Biochemist: The target is L-fucose mutarotase: MTEVDILADVNFPTSSICQCGPVEIRADGLGIPQLLEAILKLLPLDTYVESPAAVMELVPSDKERGLQTAVWKEYESILFRASCTKALAKIERFEFYERAKKAFAVVATGEMALYGNLILKKGVLALSPP

The starting antibody Fv, numbered sequentially along each chain, is: VH: QVQLQQSGAELVKPGASVKLSCKASGYTFQYYEMNWVRQRPEQGLEWIGWILAAFGITQYNEKFKGKATLTTDTSSSTAYMQLSRLTSEDSAVYFCARDEHHMYLDYWGQGTLVTVSA VL: DIVMTQSPATLSVTPGDRVSLSCRASQSIGKILHWYQQKSHESPRLLIKYTNILESGIPSRFSGSGSGSDFTLSINSVEPEDVGVYYCQNLALKSMTFGAGTKLELK

Structural biologist: Every structure and outcome here reflects a computed view of the interface, not a laboratory measurement.

Biochemist: Does heavy-chain p.Tyr31Trp/p.Thr58Val/p.His101Arg damage binding?

Structural biologist: It does; predicted binding suffers badly. In the starting design, Tyr31 rests against target Phe94, His101 against target Val59, and the Thr58 backbone hydrogen-bonds to target Ser16. The variant has no reliable pose, so no single edit can be blamed.

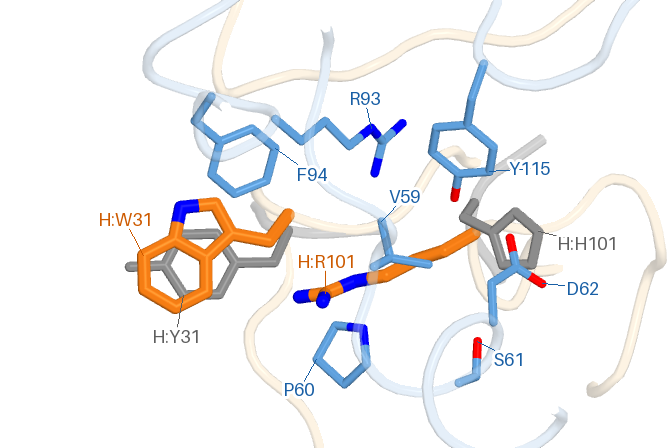
Heavy-chain p.Tyr31Trp/p.His101Arg is overlaid on the earlier pose near target Val59 and Phe94, with old side chains gray, new ones orange and target residues blue. Each close-up shows one of several predicted models, with close polar atoms joined by dashes; the text counts only contacts that most of the models share.

Biochemist: How does heavy-chain p.Ile57Glu with light-chain p.Tyr50Ser rate for affinity?

Structural biologist: Strongly negative, the prediction says. Ile57 lies against target Pro13, Ile17 and Tyr97, while Tyr50 packs and hydrogen-bonds with target Arg65. The variant cannot be placed confidently. A charge in a greasy patch could be costly, as could losing the ring.

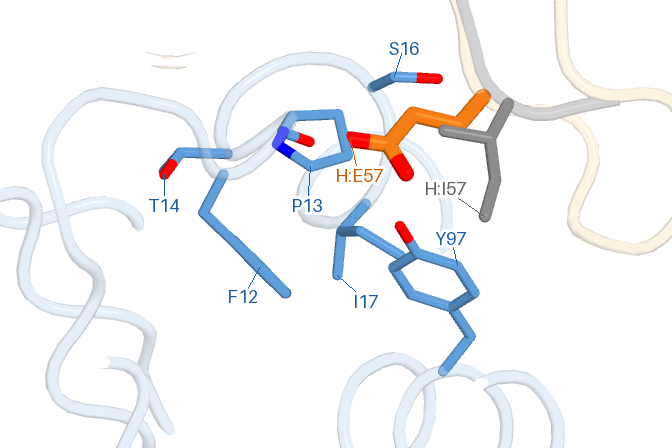
Heavy-chain p.Ile57Glu is overlaid on the earlier pose beside target Pro13, Ile17 and Tyr97.

Biochemist: Is the heavy-chain p.His102Arg variant a stronger binder?

Structural biologist: No, it is predicted to bind about as well. This CDR-H3 residue trades target Asn11 for Asp62, and light-chain Tyr50 loses its hydrogen bond to target Arg65. The starting design remains the current lead.

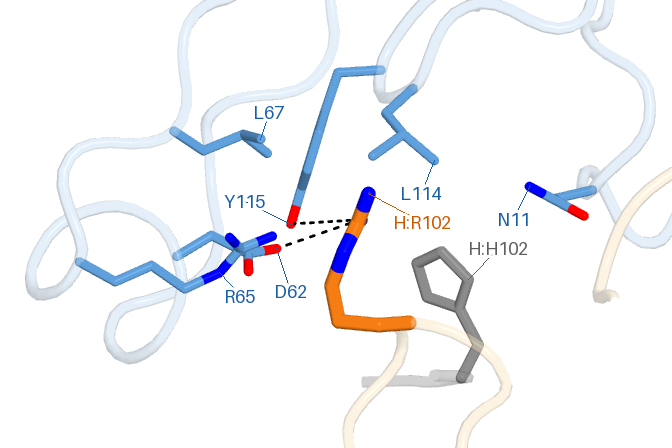
Heavy-chain p.His102Arg appears with target Asn11, Asp62 and Arg65.

Biochemist: Does heavy-chain p.His101Phe/p.His102Arg damage binding?

Structural biologist: It doesn't; predicted binding improves, making this the current lead. His101 met only target Val59, whereas Phe101 also reaches target Met56, Arg93 and Tyr115. Arg102 keeps the contact with target Asn11. Heavy-chain Phe55 gains a backbone hydrogen bond to target Lys101, though light-chain Leu91 and Lys94 lose contacts. Since Arg102 alone changed little, the larger, nonpolar ring probably helps by filling this patch.

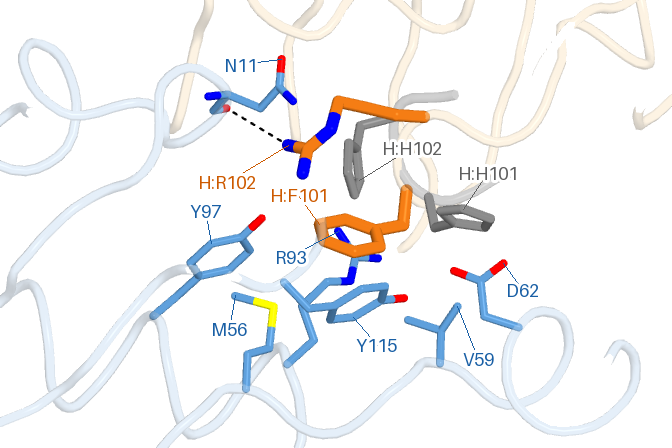
Heavy-chain p.His101Phe/p.His102Arg appears with target Asn11, Met56, Val59, Arg93 and Tyr115.

Biochemist: How does heavy-chain p.Ile57Thr with light-chain p.Tyr50Ser rate?

Structural biologist: Strongly negative for predicted affinity. The current lead sets Ile57 against target Pro13, Ile17 and Tyr97, and Tyr50 against target Arg65; the variant finds no dependable pose. Both substitutions at 57 come with Ser50, so their own effects are unknown.

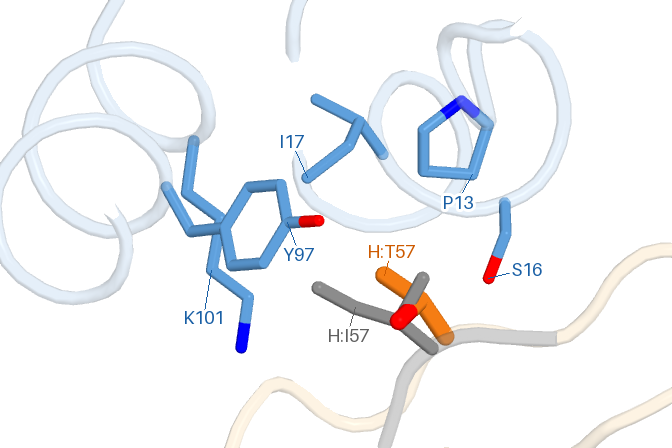
Heavy-chain p.Ile57Thr is overlaid on the earlier pose near target Pro13, Ile17 and Tyr97.

Biochemist: Is light-chain p.Leu93Gln a stronger binder?

Structural biologist: No, it is predicted to be weaker. Leu93, in CDR-L3, touches target Met112 and shares a backbone hydrogen bond with target Asn11. Gln93 merely grazes target Val10. A new contact between heavy-chain Glu100 and target Val59 apparently doesn't compensate.

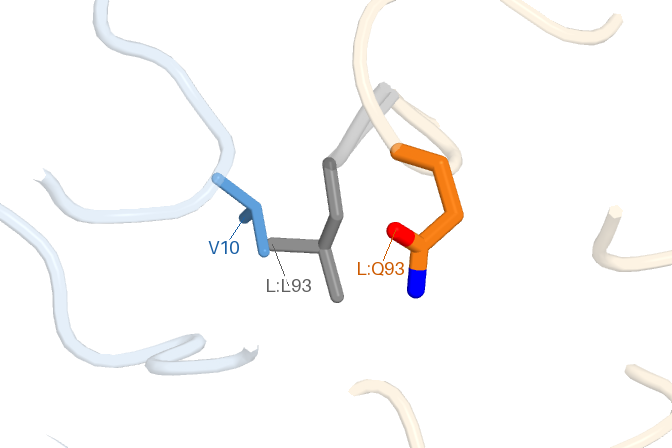
Light-chain p.Leu93Gln appears near target Val10, with the old binder overlaid on the new pose.

Biochemist: Does heavy-chain p.Arg102Asn damage binding?

Structural biologist: It does; modelled binding suffers. Arg102 leans on target Asn11, while Asn102 hydrogen-bonds to target Asp62 and Tyr115. Other contacts form too, but light-chain Leu93 leaves target Met112. The contacts don't clearly explain the decline.

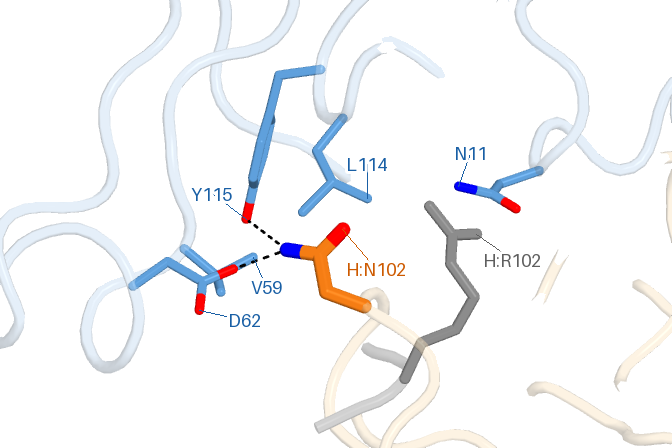
Heavy-chain p.Arg102Asn appears with target Asn11, Asp62 and Tyr115.

Biochemist: How does heavy-chain p.Leu52Val with light-chain p.Gln27Leu/p.Lys94Met rate?

Structural biologist: Negative for predicted affinity. Position 52 shifts from target Tyr97 to Phe94, position 27 loses a faint touch on target Met112, and Met94 settles against target Asn11 and Phe12. The hydrogen bond to target Lys101 disappears, as does light-chain Leu93's packing. The edits' effects cannot be separated.

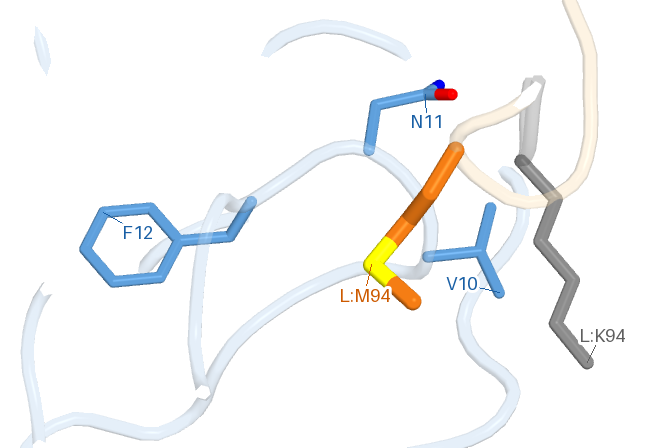
Light-chain p.Lys94Met appears with target Val10, Asn11 and Phe12.

Biochemist: Is heavy-chain p.Phe55Tyr a stronger binder?

Structural biologist: No, it is expected to be weaker. In CDR-H2, Phe55 covers Phe94, Tyr97 and Glu98 on a target helix. Tyr55 keeps the backbone bond to target Lys101 but loses Tyr97, suggesting that the added hydroxyl shifts the ring unfavorably.

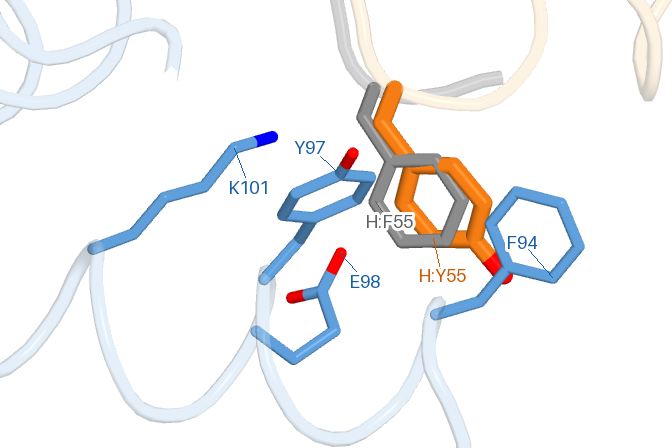
Heavy-chain p.Phe55Tyr appears with target Phe94, Tyr97, Glu98 and Lys101.

Biochemist: Does heavy-chain p.Tyr31Phe/p.Phe55Tyr with light-chain p.Ala92Gly damage binding?

Structural biologist: It does; predicted binding drops sharply, despite new CDR-H3 contacts. Phe31 still meets target Phe94, and position 92 stays marginal. Tyr55 loses both target Tyr97 and the bond to target Lys101. Being unfavorable alone, it probably contributes.

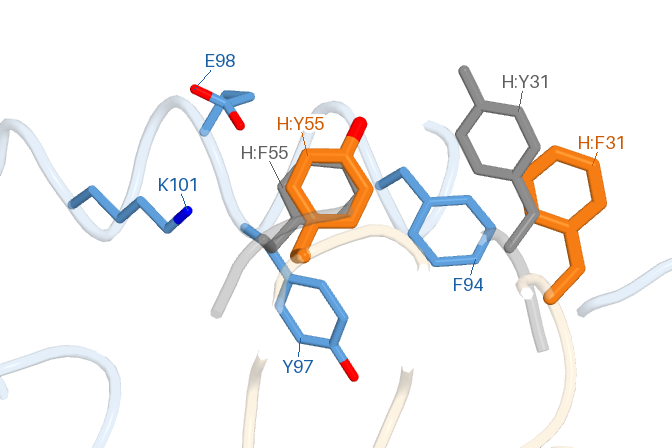
Heavy-chain p.Tyr31Phe/p.Phe55Tyr appears with target Phe94, Tyr97, Glu98 and Lys101.

Biochemist: How does heavy-chain p.Phe55Asn with light-chain p.Ile32Ala rate?

Structural biologist: Strongly negative in the prediction, with no trustworthy pose. Phe55 covered the target helix around Tyr97, and Ile32 met target Leu114. Both edits remove hydrophobic surface, which plausibly loosens two separate footholds.

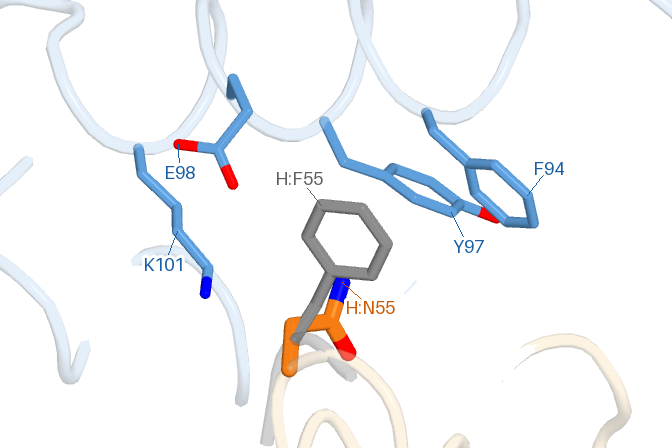
Heavy-chain p.Phe55Asn is overlaid on the earlier pose beside target Phe94 and Tyr97.

Biochemist: Is heavy-chain p.Arg102Gly with light-chain p.Leu93Gly a stronger binder?

Structural biologist: No, it is predicted to be far weaker. Gly102 gives up target Asn11 and finds no lasting partner. Gly93 loses target Met112 and the backbone bond to Asn11, only brushing the surface. Two glycines may also leave the loops too flexible.

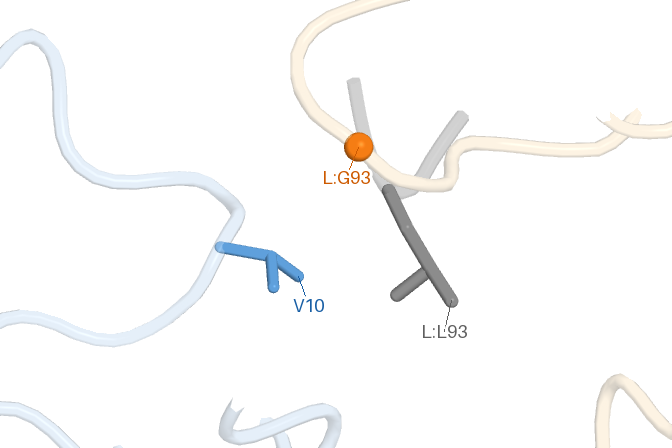
Light-chain p.Leu93Gly appears near target Val10, with the old binder overlaid on the new pose.

Biochemist: Does heavy-chain p.Phe55Val damage binding?

Structural biologist: It doesn't; predicted binding improves, and this becomes the current lead. Val55 releases target Glu98 but retains Phe94, Tyr97 and the Lys101 bond. Heavy-chain Ala54 now reaches target Phe94, while heavy-chain Ile57 leaves target Pro13. A compact hydrophobic group may seat the loop better against the helix.

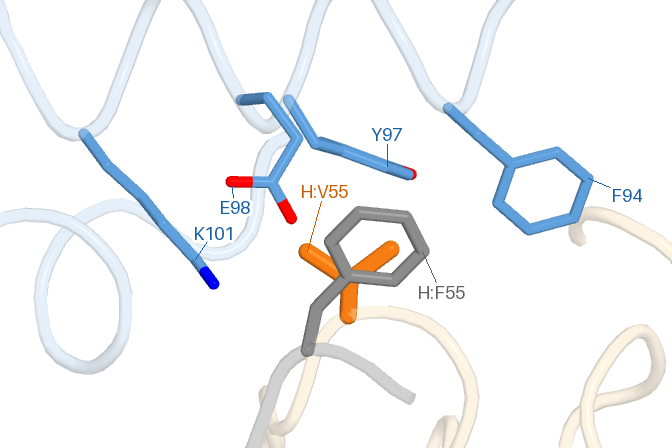
Heavy-chain p.Phe55Val appears with target Phe94, Tyr97, Glu98 and Lys101.

Biochemist: How does heavy-chain p.Thr58Ile rate?

Structural biologist: Negative for computed affinity. The backbone bond to target Ser16 survives, and neighboring residues even gain packing on target Glu98 and Pro13, so the contacts leave this result unexplained.

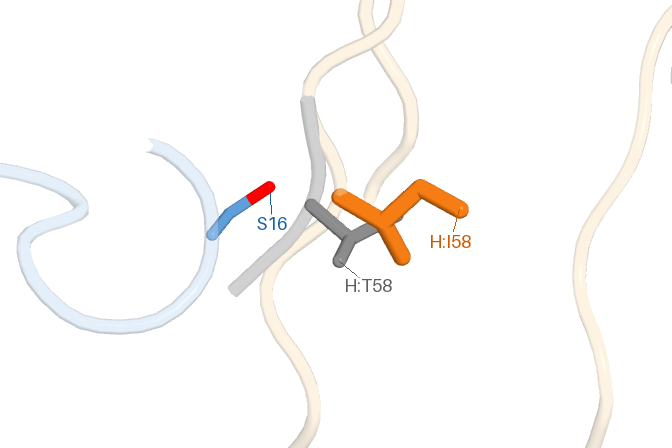
Heavy-chain p.Thr58Ile appears beside target Ser16.

Biochemist: Is light-chain p.Leu93Ile a stronger binder?

Structural biologist: No, modelled binding is about equal, so the current lead stays. Ile93 keeps target Val10 but loses Met112 and the Asn11 bond. Heavy-chain gains may offset that: Glu100 meets target Val59, and Arg102 hydrogen-bonds to the target Asn11 backbone.

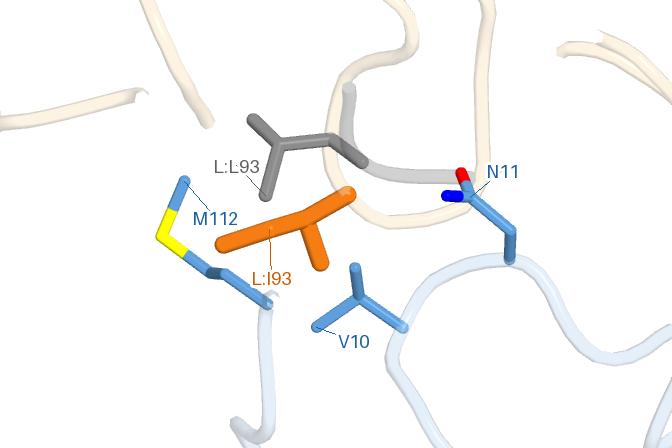
Light-chain p.Leu93Ile appears with target Val10, Asn11 and Met112.

Biochemist: Does heavy-chain p.Ala54Lys/p.Met103Asn with light-chain p.Leu93Gly damage binding?

Structural biologist: It doesn't; predicted binding improves, and all three edits enter the current lead. Lys54 stays against target Phe94, and Asn103 replaces packing on target Ser61 with a hydrogen bond. Gly93 only skims leucine's former partners. Heavy-chain Gln59 and Glu100 gain bonds to the backbones of target Asn11 and Ser61, respectively. This polar network may outweigh the lost packing, but no edit is isolated.

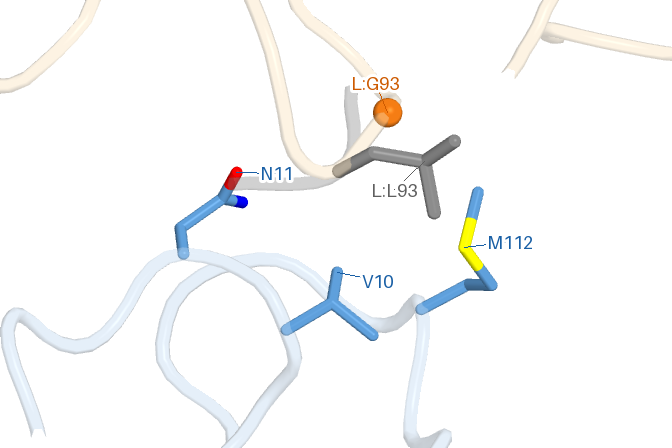
Light-chain p.Leu93Gly appears with target Val10, Asn11 and Met112.

Biochemist: How does heavy-chain p.Gln30Thr/p.Tyr31Asp/p.Gly56Asp rate?

Structural biologist: Null for predicted affinity, so it isn't carried forward. Asp31 preserves tyrosine's contact with target Phe94 and its backbone bond to target Arg93. Thr30 and Asp56 hardly reach the target, which may explain the tolerance.

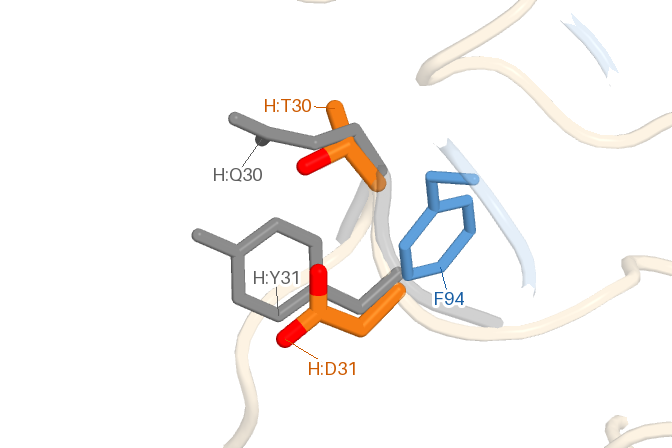
Heavy-chain p.Gln30Thr/p.Tyr31Asp appears beside target Phe94.

Biochemist: Which design is best overall?

Structural biologist: It carries heavy-chain p.Ala54Lys/p.Phe55Val/p.His101Phe/p.His102Arg/p.Met103Asn and light-chain p.Leu93Gly, and is predicted to bind far better than the start, with a confident interface: VH: QVQLQQSGAELVKPGASVKLSCKASGYTFQYYEMNWVRQRPEQGLEWIGWILAKVGITQYNEKFKGKATLTTDTSSSTAYMQLSRLTSEDSAVYFCARDEFRNYLDYWGQGTLVTVSA VL: DIVMTQSPATLSVTPGDRVSLSCRASQSIGKILHWYQQKSHESPRLLIKYTNILESGIPSRFSGSGSGSDFTLSINSVEPEDVGVYYCQNLAGKSMTFGAGTKLELK

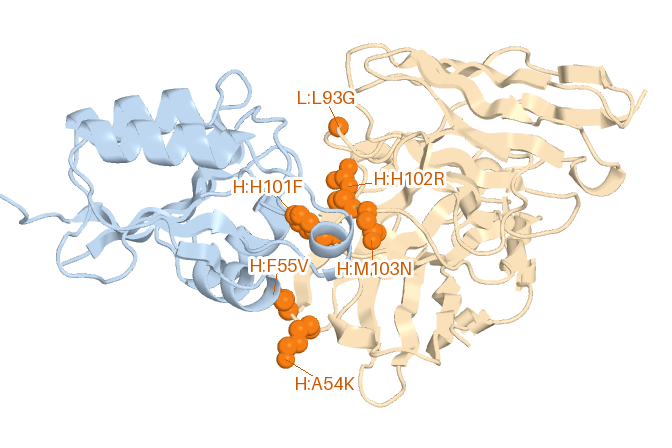
The whole final complex shows the target pale blue, the binder pale orange and side chains differing from the start as orange spheres.

Biochemist: What does this target want from a binder?

Structural biologist: The predictions favor two hydrophobic heavy-chain anchors. Phe101 sits among target Met56, Val59, Arg93 and Tyr115, while compact Val55, with Leu52 and Ile57, covers the target's Phe94 and Tyr97 patch. Polar heavy-chain residues surround them: Glu33 forms a salt bridge with target Arg93, Glu100 and Asn103 bond to target Ser61, and Gln59 and Arg102 to target Asn11. Light-chain Ile32 and Tyr50 meet target Leu114 and Arg65.

As single edits, the predictions disfavor heavy-chain Tyr55, Ile58 and Asn102, and light-chain Gln93. Combined edits also caution against polar residues at heavy-chain 55 or 57 and shrinking light-chain 32 or 50, though individual blame there remains uncertain.